# Mutational analysis of a nanobody designed against a DUF5655 domain-containing protein

The target is a bacterial DUF5655 domain-containing protein.

Target sequence: MSGNGGATAEIESFIAEWAGDTEPMRQWFERFYLQLKELADVELQFAARPGVSYSMRPKHARQKDRDLFAIVDVIDDDPAARWLSVCFYEDMITDPDERGELIPGGLAGSDGYCFDMFEDDEKLAHYLMARIAEAAVSASR

Starting nanobody, numbered sequentially along the chain: QLQLVESGGGLVQAGGSMRLSCAASRNIVNYSVGWHRQAPGKQRELVAKIRKERITYADSVKGRFTISRDNTKNTVYLQMNSLKVEDTAVYYCAAFSHLEDGDYWGQGTQVTVSS

This is the structural model for those sequences.
Amino acid sequence: MSGNGGATAEIESFIAEWAGDTEPMRQWFERFYLQLKELADVELQFAARPGVSYSMRPKHARQKDRDLFAIVDVIDDDPAARWLSVCFYEDMITDPDERGELIPGGLAGSDGYCFDMFEDDEKLAHYLMARIAEAAVSASR
Amino acid sequence: QLQLVESGGGLVQAGGSMRLSCAASRNIVNYSVGWHRQAPGKQRELVAKIRKERITYADSVKGRFTISRDNTKNTVYLQMNSLKVEDTAVYYCAAFSHLEDGDYWGQGTQVTVSS
Repeated sequence: MSGNGGATAEIESFIAEWAGDTEPMRQWFERFYLQLKELADVELQFAARPGVSYSMRPKHARQKDRDLFAIVDVIDDDPAARWLSVCFYEDMITDPDERGELIPGGLAGSDGYCFDMFEDDEKLAHYLMARIAEAAVSASR
Repeated sequence: QLQLVESGGGLVQAGGSMRLSCAASRNIVNYSVGWHRQAPGKQRELVAKIRKERITYADSVKGRFTISRDNTKNTVYLQMNSLKVEDTAVYYCAAFSHLEDGDYWGQGTQVTVSS
């Protein structure tokens, strides 16, 4: 069981104090958080960089060489117009609908696959929830 | 290891125009890239930044400056029009990615606006 201490408290505090008028992005970020929080053997880290991003980074206990299996970020370039970016190692997920963008070497030297949610898009959000689940399964092996 | 190199600075008369360029050493598609400036005796301030299709300008330059990006050249531009003496500063290109924990800065380029 991942820790119930620092990172979950920090993430929940950030969600509760969310600035700006981006409530749909707040709601979807919270949905991704709850999804990750409920996964067995997953520990969350949180990196707050105001004006840049707020980054939620899950790691599965079985991972030995990597420190995360996804990056779920709030992009904070403009706190009044936040959006979400969800990234994975390319080899941990599939992208059957071709919605993602390949970022060569973008995850600590490994190829990344990033998905940007600029507005309330329920279909994309559920697609990303499926990708998060897929990455967690890959990480558990 | 991302390197940023500014160019295009120099001397210009008030009311004139100037275009700054920031060339990146690699792909910057996932970076927030922008311009900051520091006048003598002043704090460094954001001028403009761009990430994806989202642009932010400082109030003092809105309507006069335009930031743009050419991802095929890994280059960000700042078109500065209607320049004022108070725009005189060293202009720095800066980039940061939400996927990395650090910021990257160029060496700066001097812009001097004479009356």

All structures and changes in binding are computational predictions rather than measurements.

## Round 1: Position 98

Mutating the binder from H to Q at position 98, in CDR3, is disfavored by the calculation relative to the starting design, the initial reference. Histidine packs against target D73, I75 and S85 and hydrogen-bonds to S85. Glutamine hydrogen-bonds to D73 and S85 and still rests on D73, but gives up the packing on I75 and S85. Added polar contacts apparently do not replace the fit of the ring.

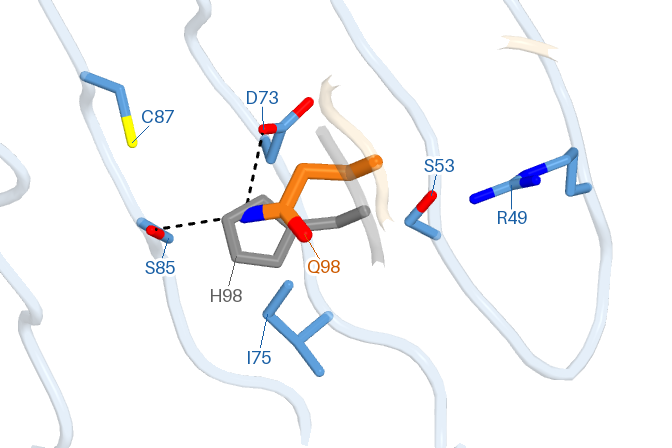
H to Q at position 98 near target D73, I75 and S85, with the old side chain gray, the new one orange and target residues blue. Only one of the repeated predictions is pictured each time, with dashes for its possible hydrogen bonds; the text goes by what most predictions agree on, which may be fewer bonds.

## Round 2: Positions 96 and 97

With F to Y at position 96 and S to N at position 97, both in CDR3, the design is expected to be a weaker binder. Tyrosine keeps the contact with target V52 and adds a hydrogen bond to D77. Asparagine loses serine's backbone hydrogen bond to target R49, and binder R51 loses its salt bridge to target D77. Neither mutation can be blamed alone.

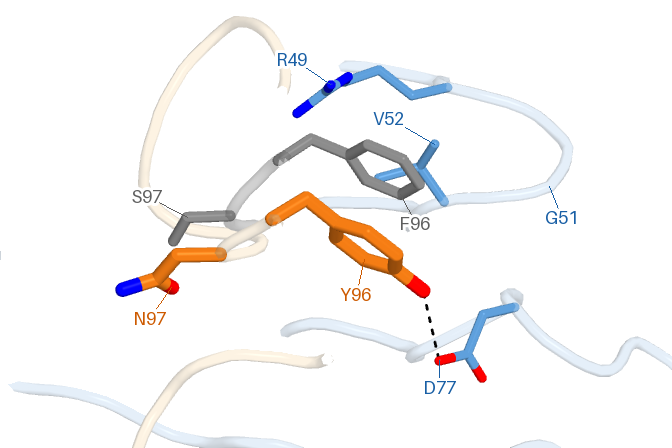
F to Y at position 96 and S to N at position 97, with target R49, V52 and D77.

## Round 3: Positions 97 and 99

Pairing S to N at position 97 with L to Y at position 99 is disfavored. Tyrosine meets the same target residues as leucine, I71, C87 and C114. As in round 2, the backbone bond from position 97 to target R49 disappears, as does the salt bridge of binder R51. The shared asparagine is a plausible cause, though it is not tested alone.

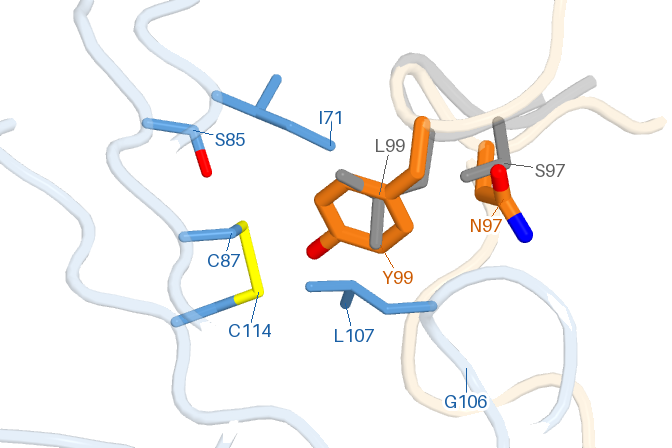
S to N at position 97 and L to Y at position 99, with target I71, C87 and C114.

## Round 4: Positions 29 and 30

In CDR1, V to G at position 29 and N to G at position 30 are expected to give a weaker binder. Valine's marginal contact with target E101 vanishes, and asparagine's packing against target I103 dwindles to a light touch. Adjacent glycines may also make the loop more flexible and costlier to order.

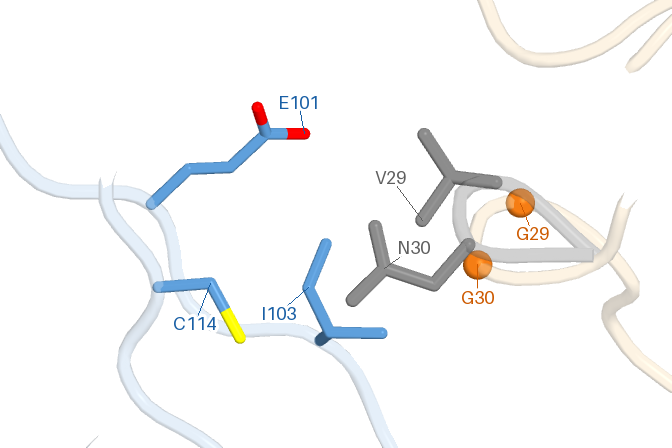
V to G at position 29 and N to G at position 30, with target E101 and I103.

## Round 5: Position 54

R to E at position 54, in CDR2, is disfavored by the calculation. Arginine hydrogen-bonds to the target backbone at A81 and F118, whereas the mutant cannot be placed reliably enough to compare contacts. Glutamate may be repelled by this acidic region, which includes target D77 and D78.

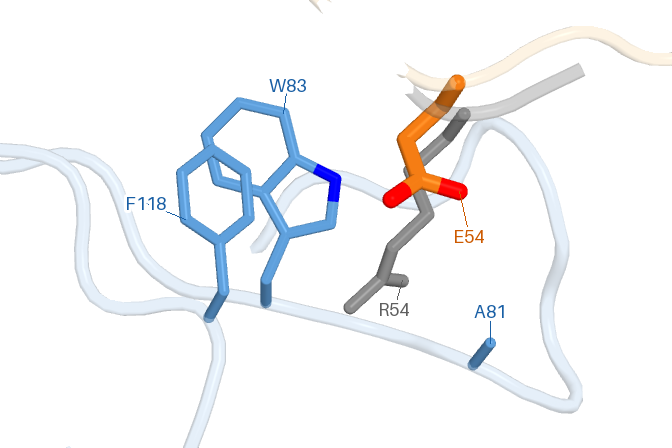
R to E at position 54, with target A81, W83 and F118.

## Round 6: Position 101

D to Y at position 101, in CDR3, leaves predicted binding about unchanged and is not retained. The salt bridge to target R57 gives way to a hydrogen bond with that residue and packing against target A47 and R57. The exchange appears even, suggesting that negative charge is dispensable here.

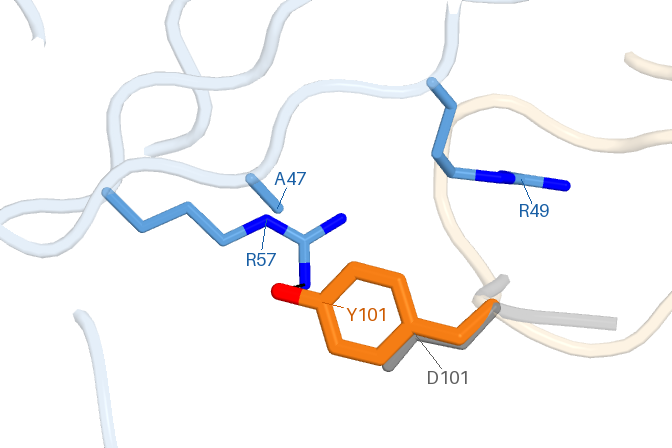
D to Y at position 101, with target A47, R49 and R57.

## Round 7: Position 99

The design carrying L to E at position 99 is expected to be a much weaker binder. Leucine lies against the hydrophobic target residues I71, C87 and C114, and no dependable arrangement emerges for the mutant. The likely difficulty is stripping water from a carboxylate to set it on a nonpolar surface.

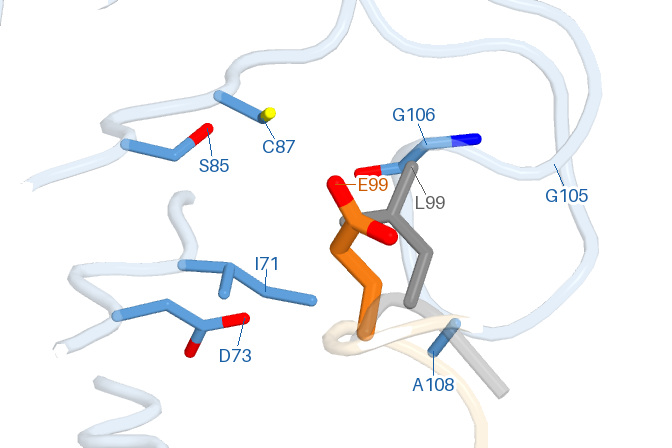
L to E at position 99, with target I71, D73 and C87.

## Round 8: Position 97

S to T at position 97 is strongly disfavored. Serine hydrogen-bonds to target R49 through its backbone, which threonine could also do in principle. The mutant complex is too uncertain for contacts to explain the result, although a branched side chain might distort CDR3.

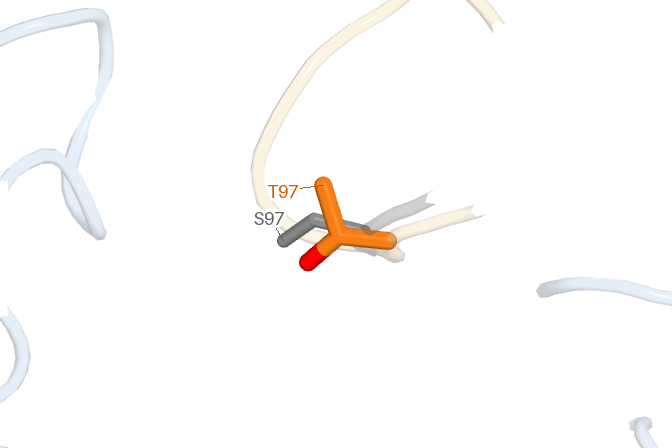
S to T at position 97, with no target residue near enough to draw.

## Round 9: Position 54

R to M at position 54 is neither favored nor disfavored, so the reference keeps arginine. Hydrogen bonds to the backbone of target A81 and F118 are replaced by packing against target W83 and F118. Together with round 5, this suggests that the site accepts a long neutral or positive side chain more readily than an acidic one.

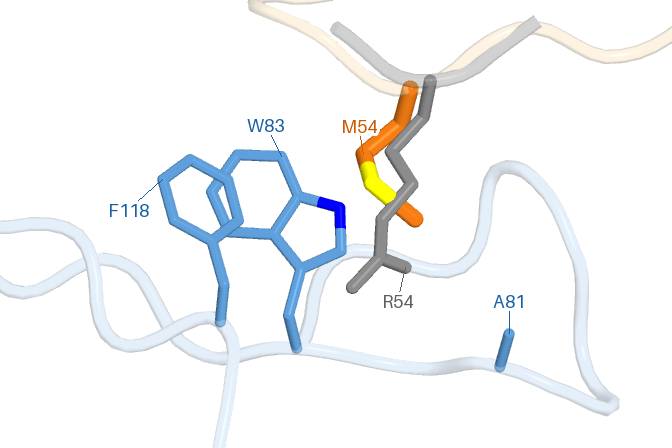
R to M at position 54, with target A81, W83 and F118.

## Round 10: Position 98

H to Y at position 98 is expected to make a far weaker binder. The mutant has no reliable placement to compare with histidine's fit against target D73, I75 and S85. Tyrosine may be too large, and the glutamine result suggests that hydrogen bonding alone is not enough either.

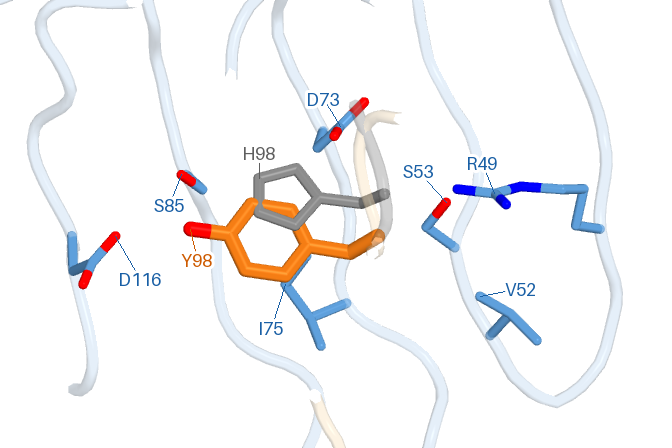
H to Y at position 98, with target D73, I75 and S85.

## Round 11: Position 51

In CDR2, R to G at position 51 is disfavored by the calculation. Arginine packs against target I75, D77 and W83 and forms a salt bridge with D77, while glycine makes no lasting contact. Binder K49 also loses its hydrogen bonds to the backbone of target G51 and D77. Removing the side chain probably leaves this patch underfilled.

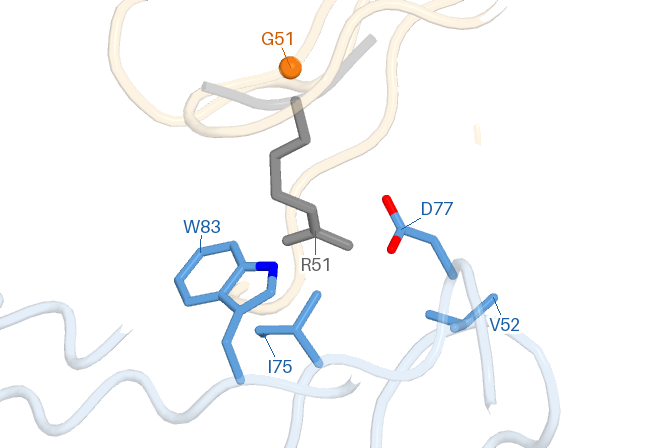
R to G at position 51, with target I75, D77 and W83.

## Round 12: Position 56

T to I at position 56, in CDR2, is favored by the calculation, and this design becomes the reference. Threonine only grazes target D77 and D78, whereas isoleucine packs against both. The larger side chain seems to improve the fit, even though its partners are charged.

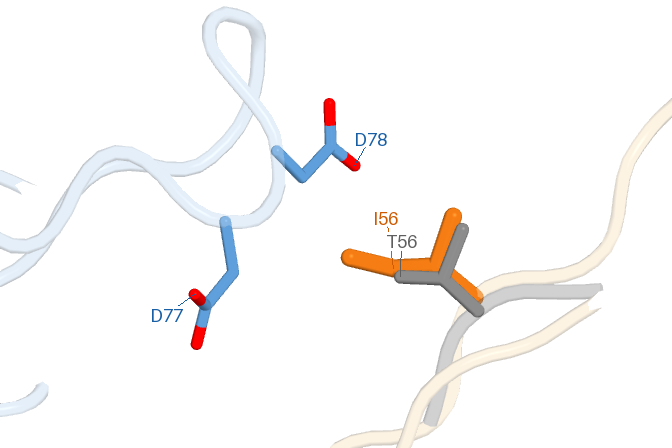
T to I at position 56, with target D77 and D78.

## Round 13: Position 99

On the new reference, L to E at position 99 is strongly disfavored. Leucine's packing against target I71 and C87 is lost. Glutamate touches target G106 and makes a backbone hydrogen bond to target R57, but its charge sits close to target D73. Repulsion therefore probably compounds the loss of hydrophobic contact.

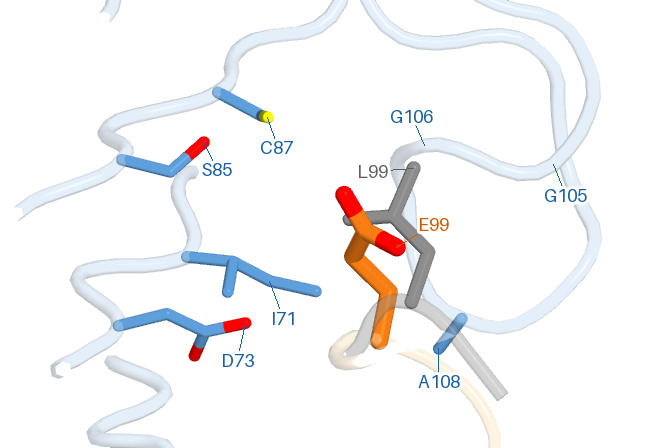
L to E at position 99, with target I71, D73, C87 and G106.

## Round 14: Positions 32 and 51

Combining S to L at position 32, in CDR1, with R to L at position 51 is expected to yield a stronger binder, and both mutations enter the reference. Binder L32 trades serine's hydrogen bond to target D77 for packing against V52 and D77. Binder L51 packs against target D77 and W83, without arginine's salt bridge or I75 contact.

Binder K49 also loses its salt bridge to target D77, while binder R54 gains one. Nonpolar packing with a relocated charge pair may explain the gain, but the two mutations' contributions are not separated.

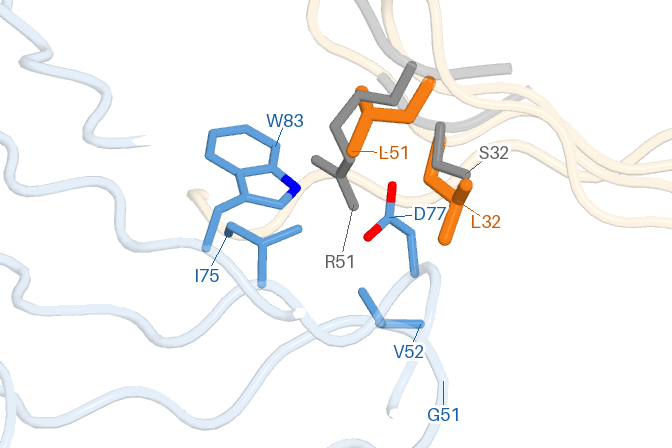
S to L at position 32 and R to L at position 51, with target V52, D77 and W83.

## Round 15: Position 32

L to V at position 32 is disfavored, so leucine stays. Valine makes no persistent contact with the target, where leucine meets V52 and D77. Binder D101 also loses its salt bridge to target R57. Hydrophobicity seems useful here only with enough reach.

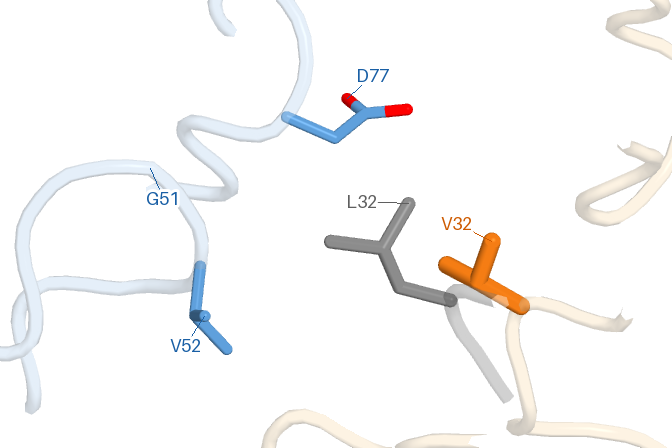
L to V at position 32, with target G51, V52 and D77.

## Round 16: Position 96

F to A at position 96 is favored by the calculation and is carried forward. Alanine contacts target V52 as phenylalanine does, and binder L32 loses its own contact with that residue. The contacts do not explain the gain, though a smaller side chain may relieve crowding.

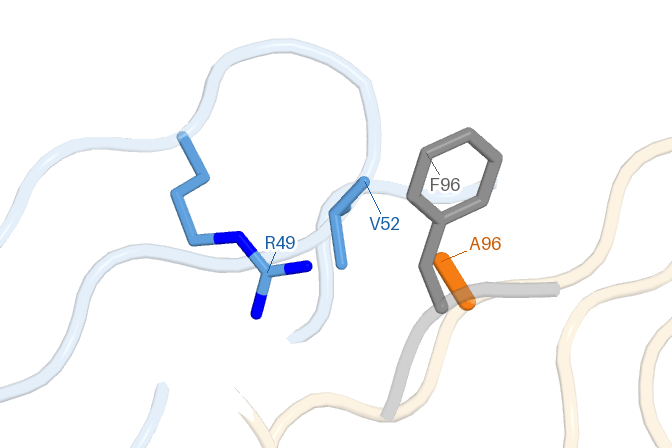
F to A at position 96, with target R49 and V52.

## Round 17: Positions 30 and 99

With N to H at position 30 and L to S at position 99, the design is expected to be a weaker binder, and the reference stands. Histidine turns faint contacts into a hydrogen bond with target E101 and packing against I103. Serine keeps target I71 and bonds to the backbone of G106 and A108, but loses C87, L107 and C114. The lost hydrophobic packing plausibly outweighs the polar gains, although neither mutation is tested alone.

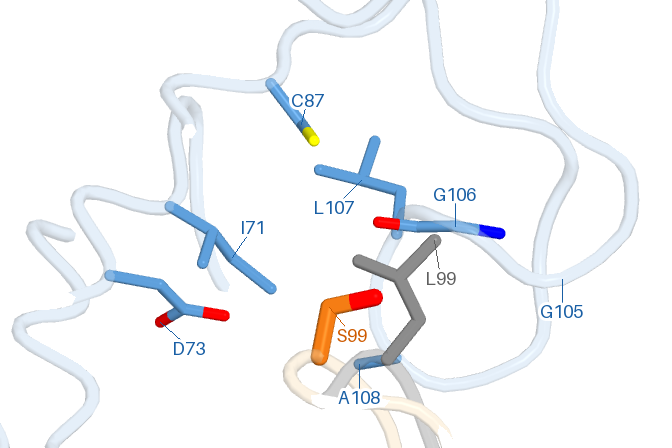
L to S at position 99, with target I71, C87, G106, L107 and A108.

## The best design and what the target favors

The best design carries S to L at position 32, R to L at position 51, T to I at position 56 and F to A at position 96. Its interface is predicted with confidence, and it is expected to be a much stronger binder than the starting design.

Final sequence: QLQLVESGGGLVQAGGSMRLSCAASRNIVNYLVGWHRQAPGKQRELVAKILKERIIYADSVKGRFTISRDNTKNTVYLQMNSLKVEDTAVYYCAAASHLEDGDYWGQGTQVTVSS

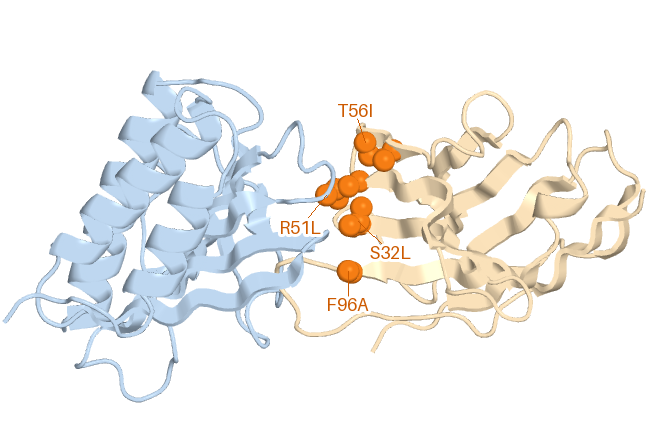
The final complex, with the target pale blue, the binder pale orange and side chains that differ from the start as orange spheres.

In CDR3, the predictions favor keeping L99 on the hydrophobic patch of target I71, C87, L107 and C114, and H98 against target D73, I75 and S85. They also favor serine at 97, whose backbone bonds to target R49, and a small alanine at 96 beside target V52.

Around target D77, D78 and W83, the calculation prefers aliphatic side chains long enough to pack: binder L32 and L51 together, and I56. Salt bridges accompany this packing, linking binder K52 to target E101 and D116, binder R54 to target D77, and binder D103 to target R49. On the starting design, methionine at 54 and tyrosine at 101 are tolerated without benefit.

The predictions argue against glutamate at binder positions 54 and 99, threonine at 97, glutamine or tyrosine at 98, and shortened side chains that lose contact at 32, at 51, or at 29 and 30 together.